Mutating a minibinder against archaeal ribonuclease P protein component 4

The target was archaeal ribonuclease P protein component 4: MVRLKKKPSAEEVRGIAASRIRTLMMLAEKVFLEDRNLAQRYADLAKAIGAKSKVRLPRALRRRICRYCGAYLWPGVNCRVRLRVNREPHIALTCLSCKRQMRIYYKRSRKRQTE

The starting binder was: SRRLRRAYKRILKEVYGIDYEELEKDKSSDAWRTLSSIHEADDFDDDVISYFEELLENKDYEQLRKIMGIFFEGTLDRLAQ

Folding the sequences together gives this model.
């Protein structure tokens, strides 16, 4: 019998890392209101795992970390949320730790107005 | 704000099927802790709140999921289980 492979493939390593990242970000979310420092440590670890395993954080999770100062973000708590419609519709998220702004563009709904 | 929390409760119920009063019965649960964390997210301007209300009135649940997913992707789906 061929011995079971002990070393996972690169794809398997990235899959494991992705799963751990999701778990850490969920833990950060659960503890944020009780212990913001612990939440930050979970987010820092998730980011470190992604860097070491060459796994990009999913887009939604990347939005929960300030790309300028690295703060774990909770929109509407330590991150101000505003709607802007000047040129293109977007949500403006301002990190209250560093005061820098991130923009998330979205398409407006195409709801029919005829009835 | 009170207006925002009312909008959240409607979104939770209408889009995700999450009943605030049912979850409030067990404040030690992970579900209640998650719900409470969403309700603490209240630094939204009136334009955002008005947009949520517009989408609810038009029953545009696809757009509501998209926008709420920007903030709480996966969290609300897990809470709805």
């Amino acid at each position: 019998m061929v011995r079971l492979k002990k070393k996972p493939s690169a794809e398997e390593v990235r899959g494991i890392a992705a799963s751990r990242i999701r778990t850490l970000m969920m833990l950060a979310e659960k503890v944020f209101l009780e212990d913001r420092n612990l939440a930050q440590r979970y987010a820092d670890l998730a980011k470190a795992i992604g860097a070491k395993s060459k796994v990009r954080l999913p887009r939604a999770l990347r939005r929960r970390i300030c790309r300028y100062c690295g703060a774990y973000l909770w929109p509407g708590v330590n991150c101000r949320v505003r709607l802007r419609v000047n040129r293109e519709p977007h949500i403006a998220l301002t990190c209250l730790s560093c005061k820098r702004q991130m923009r998330i563009y979205y398409k407006r709904s195409r709801k029919r107005q005829t009835e | 704000s009170r207006r925002l929390r009312r909008a959240y409760k409607r979104i939770l119920k209408e889009v995700y099927g999450i009943d605030y009063e049912e979850l409030e019965k067990d404040k030690s649960s992970d579900a209640w802790r998650t719900l409470s964390s969403i309700h603490e997210a209240d630094d939204f301007d009136d334009d955002v709140i008005s947009y949520f209300e517009e989408l609810l009135e038009n029953k545009d649940y696809e757009q509501l999921r998209k926008i709420m997913g920007i903030f709480f992707e996966g969290t609300l789906d897990r809470l709805a289980q």

All structures and mutation effects described here were computed predictions, not measurements.

Round 1 put phenylalanine in place of the binder's Asp45 and tyrosine in place of its Arg78. Asp45 had a backbone hydrogen bond with target Val81 and touched target Arg82, while Arg78 formed a salt bridge with target Glu29. The variant was predicted to bind much worse. It could not be placed confidently, and neither mutation could be singled out.

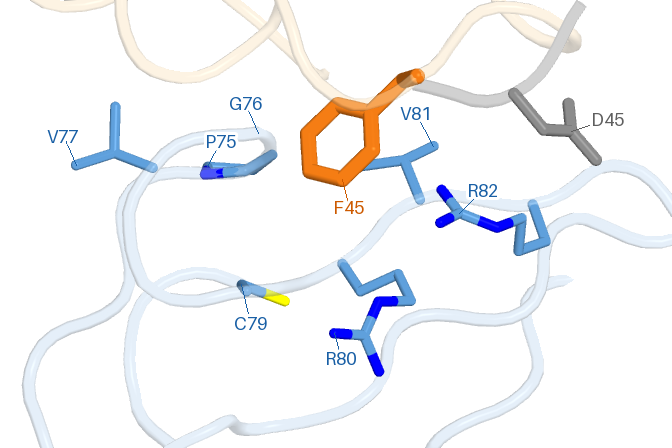
Phenylalanine (orange) in place of Asp45 (gray), overlaid on the earlier pose near target Val81 and Arg82 (blue). Throughout, dashed lines are the polar contacts of just the one model drawn; the text goes by what most predictions agree on, which may be fewer bonds.

Round 2 tried glutamate in place of Arg33, which paired with target Glu34, and isoleucine in place of Glu73, which touched target Ala60. This was a poorer predicted binder, with no reliable pose. Repulsion between the new glutamate and target Glu34 may have contributed.

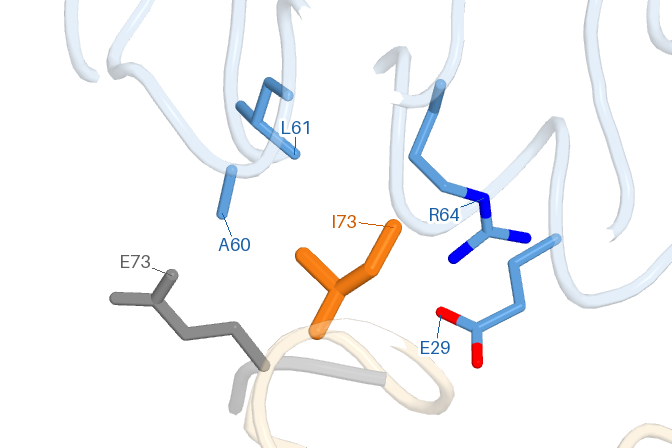
Isoleucine in place of Glu73, overlaid on the earlier pose near target Ala60 and Arg64.

Round 3 put valine in place of Ile67, a helix residue resting on target Ile91 and Tyr106. The mutation was predicted to be neutral and was not kept. Valine only grazed Ile91, but binder Asp47 gained contact with target Leu83, perhaps compensating.

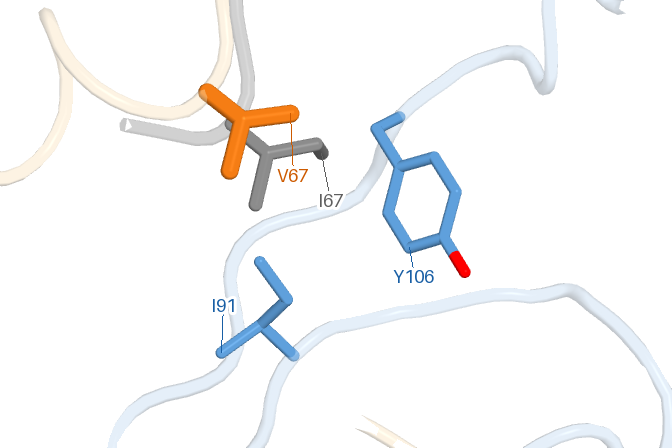
Valine in place of Ile67, beside target Ile91 and Tyr106.

Round 4 tried phenylalanine in place of Ile38, a helix residue with no consistent target contact. It was predicted to bind better and became the best design so far. The larger ring reached target Trp74, probably burying more hydrophobic surface, and binder Phe71 and Phe72 also gained contacts.

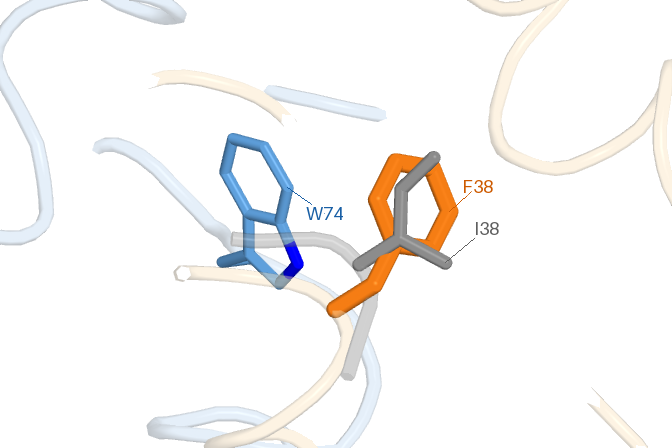
Phenylalanine in place of Ile38, beside target Trp74.

Round 5 put alanine in place of Phe71, which lay against target Pro75 and Leu93 and hydrogen bonded through its backbone to target Arg64. This was predicted to be deleterious. Alanine touched target Ile91, the binder shifted, and salt bridges to target Lys30 and Glu34 disappeared. The ring may have helped hold that particular pose.

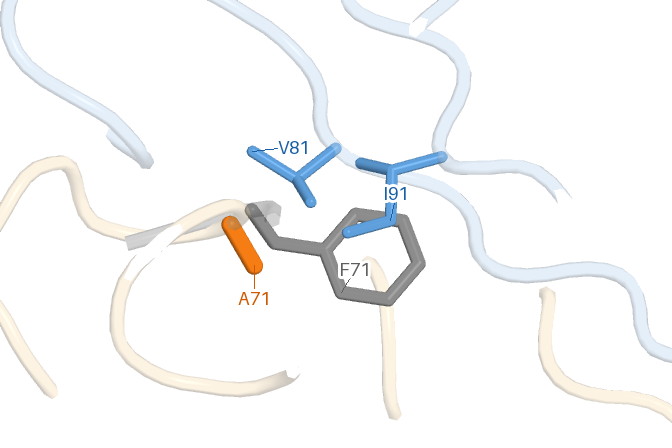
Alanine in place of Phe71 near target Val81 and Ile91, with the old binder overlaid on the new pose.

Round 6 tried leucine in place of Asp42, a loop residue whose backbone bonded to that of target Gly76. The result was a much better predicted binder and was carried forward with Phe38. Leucine settled against target Val81, and the pose moved, bringing binder Arg33 onto target Leu33 and binder Thr34 onto target Trp74. A nonpolar side chain probably suited this patch better than a carboxylate, which is costly to bury.

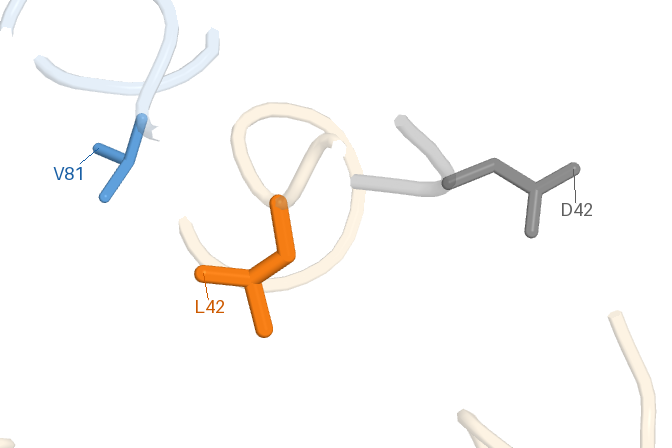
Leucine in place of Asp42 near target Val81, with the old binder overlaid on the new pose.

Round 7 combined valine in place of Phe44, which covered target Val81, Arg82 and Leu83, with serine in place of Tyr51, which touched target Val85 and Arg108. The pair was predicted to destabilize the complex greatly. Valine made no lasting contact and serine only brushed Val85, suggesting that neither could fill the space left by a ring.

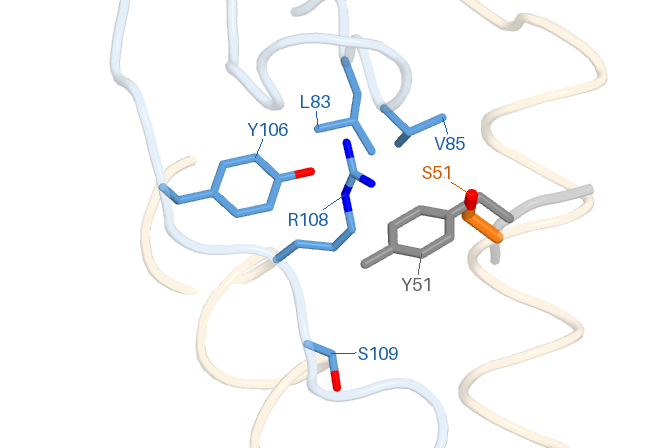
Serine in place of Tyr51, near target Val85, Tyr106 and Arg108.

Round 8 put glutamate in place of that same Tyr51 and aspartate in place of Phe72, which rested on target Pro75. Predicted binding was much worse. Glutamate still touched target Val85, while aspartate scarcely reached target Arg64. Trading aromatic packing for charge was the likely cost, though the two mutations could not be separated.

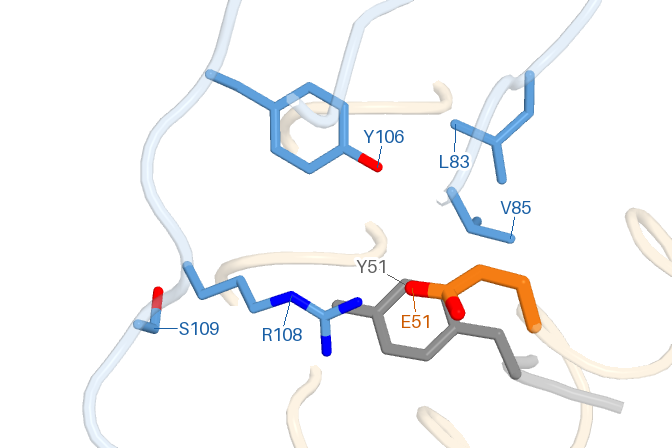
Glutamate in place of Tyr51, near target Val85, Tyr106 and Arg108.

Round 9 tried isoleucine in place of Leu42, which contacted target Val81, and phenylalanine in place of Asp47, which skimmed target Val85 and Asn86. This was a much poorer predicted binder. No dependable pose emerged, so contacts could not explain why.

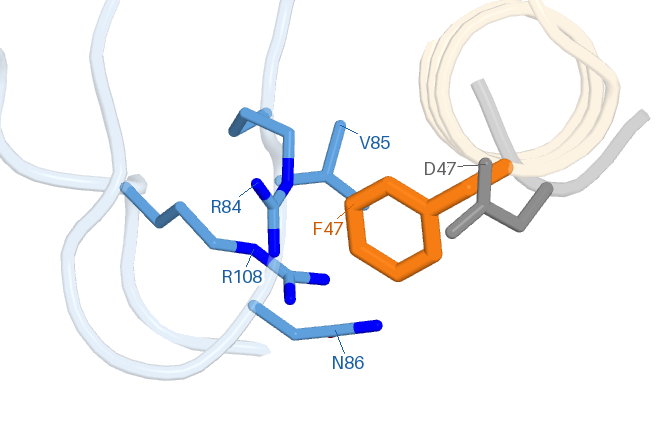
Phenylalanine in place of Asp47, overlaid on the earlier pose near target Val85 and Asn86.

Round 10 put valine in place of Arg33, which touched target Leu33 and bonded to its backbone, and glycine in place of Phe38, which lay on target Trp74 and Pro75. Together they were predicted to be strongly deleterious, leaving the pose uncertain. Both removed contacting side chains, and glycine may also have loosened the helix.

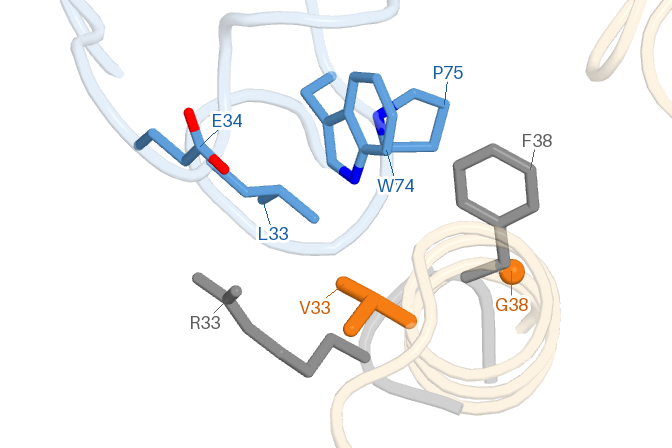
Valine in place of Arg33 and glycine in place of Phe38, with target Leu33, Glu34, Trp74 and Pro75.

Round 11 tried valine in place of Ala41, which touched target Pro75 and shared a backbone hydrogen bond with target Val81. It was predicted to bind much worse. Valine contacted target Pro75 and Gly76, but that bond vanished, as did hydrogen bonds from binder Arg33 and Ser37. The branched side chain probably wedged a close fit apart.

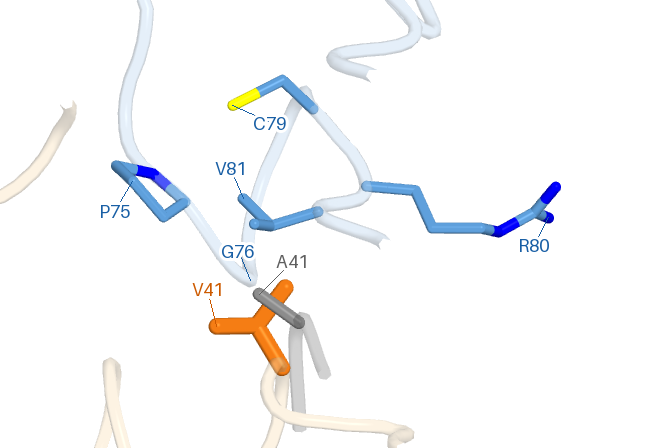
Valine in place of Ala41, near target Pro75, Gly76 and Val81.

Round 12 put isoleucine back in place of Phe38, the ring on target Trp74 and Pro75. The reversal was predicted to destabilize the complex greatly. Isoleucine hardly reached Pro75, and binder Thr34, Leu42 and Asp43 lost contacts too, suggesting that the ring supported the surrounding interface.

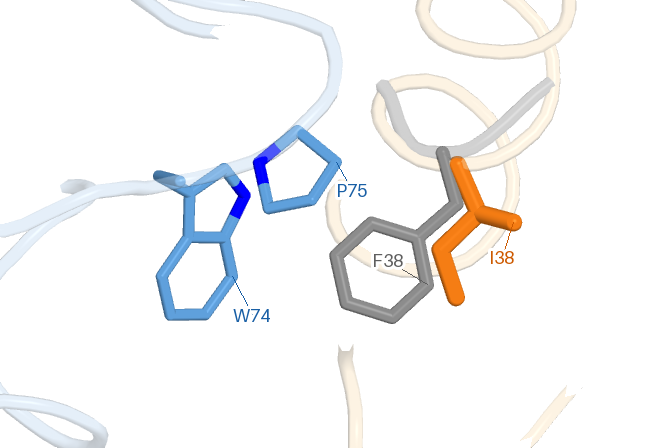
Isoleucine in place of Phe38, beside target Trp74 and Pro75.

Round 13 tested tyrosine in place of Arg78, the partner of target Glu29, on its own. The variant was a poorer predicted binder. Tyrosine merely grazed target Lys30, so the missing salt bridge was the likely cause.

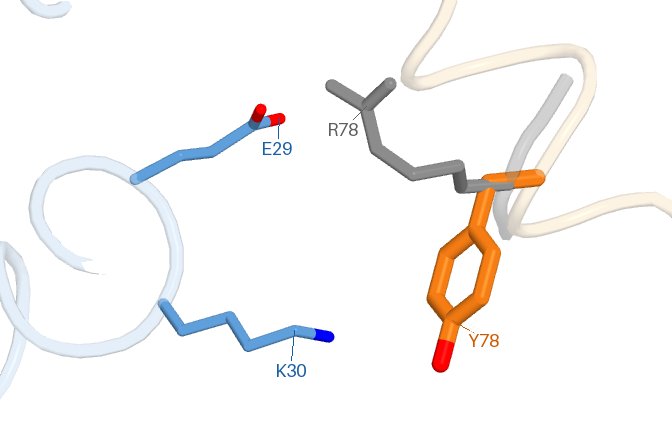
Tyrosine in place of Arg78, near target Glu29 and Lys30.

Round 14 put alanine in place of Val48, a helix residue against target Leu83. This was predicted to be beneficial and joined the best design so far. Alanine kept that contact, while binder Tyr51 reached target Tyr106 and binder Glu54 formed a salt bridge with target Arg108. Less bulk may have let the helix sit closer.

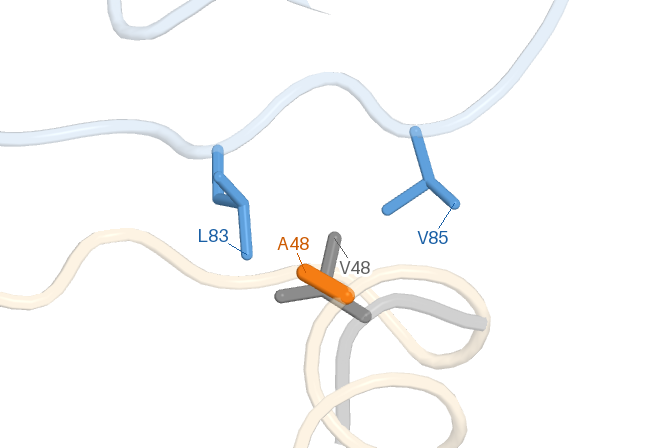
Alanine in place of Val48, near target Leu83 and Val85.

Round 15 tried glutamate in place of Asp30, which sat near the similarly charged target Glu34. It was predicted to be neutral and was dropped. Glutamate only brushed target Lys30, apparently adding little while keeping the negative charge.

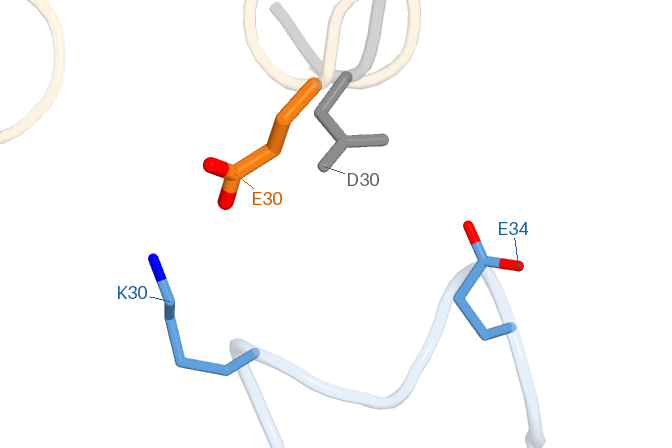
Glutamate in place of Asp30, near target Lys30 and Glu34.

Round 16 put tyrosine in place of Thr34, which touched target Trp74. The variant was predicted to bind worse. Tyrosine also touched Trp74, but binder Phe38 no longer did, and hydrogen bonds to target Leu33 and Arg64 were lost. The new ring probably crowded Phe38 off its partner.

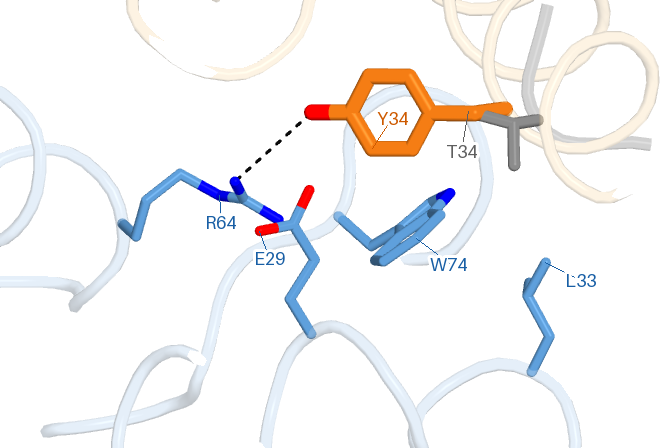
Tyrosine in place of Thr34, near target Leu33, Arg64 and Trp74.

Round 17 combined tyrosine in place of Asp30, still near target Glu34, with alanine in place of Phe71, which now lay on target Val81, Leu83 and Ile91. The pair was predicted to stabilize the complex and was kept. Tyrosine met target Leu33 and hydrogen bonded to the backbone of target Glu29, alanine retained Val81, and binder Ile67, Glu73 and Arg78 gained contacts. Tyrosine's contacts and the relief of charge repulsion may have outweighed the lost ring, or that ring may have mattered less since the pose moved. Neither mutation was tested alone in this background.

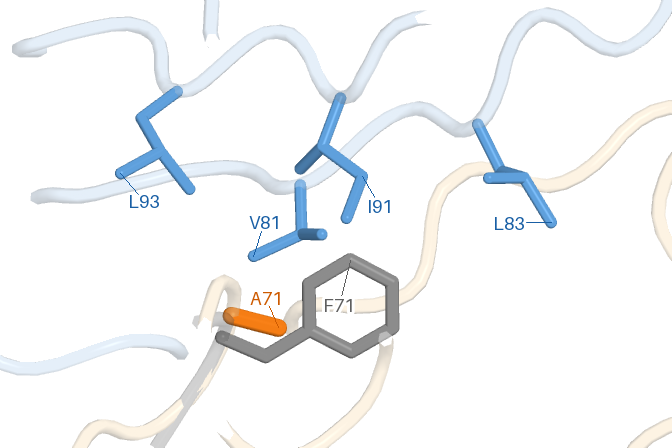
Alanine in place of Phe71, near target Val81, Leu83, Ile91 and Leu93.

The best design overall, a much better predicted binder than the start, carried Tyr30, Phe38, Leu42, Ala48 and Ala71: SRRLRRAYKRILKEVYGIDYEELEKDKSSYAWRTLSSFHEALDFDDDAISYFEELLENKDYEQLRKIMGIAFEGTLDRLAQ

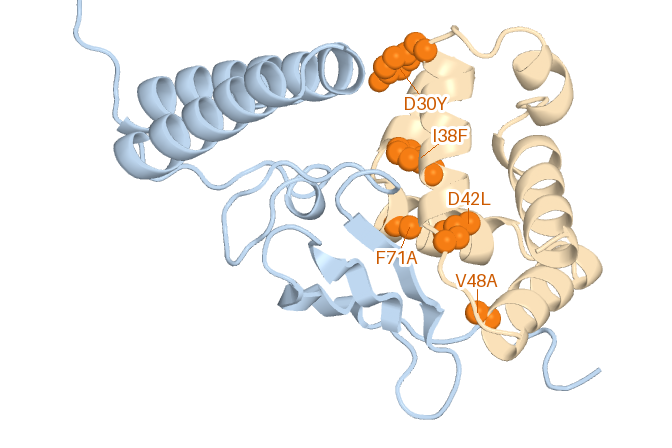
The final complex, with the target pale blue, the binder pale orange and side chains that differ from the start as orange spheres.

The predictions favored hydrophobic cover over target Trp74, Pro75 and Val81, most clearly from phenylalanine at binder position 38 and leucine at 42. Aromatic residues at binder positions 30, 44, 51 and 72 also looked useful, although that evidence came from paired mutations. Alanine was preferred to valine at binder positions 41 and 48, and arginine at 78 supplied a charged partner for target Glu29.

They argued against extra bulk at binder positions 34 and 41, against shrinking 38, and against replacing the rings at 44, 51 and 72 with small or acidic residues. Alanine at binder position 71 was unfavorable alone in an earlier pose yet belonged to the best design, so it should be judged together with the pose and the other mutations.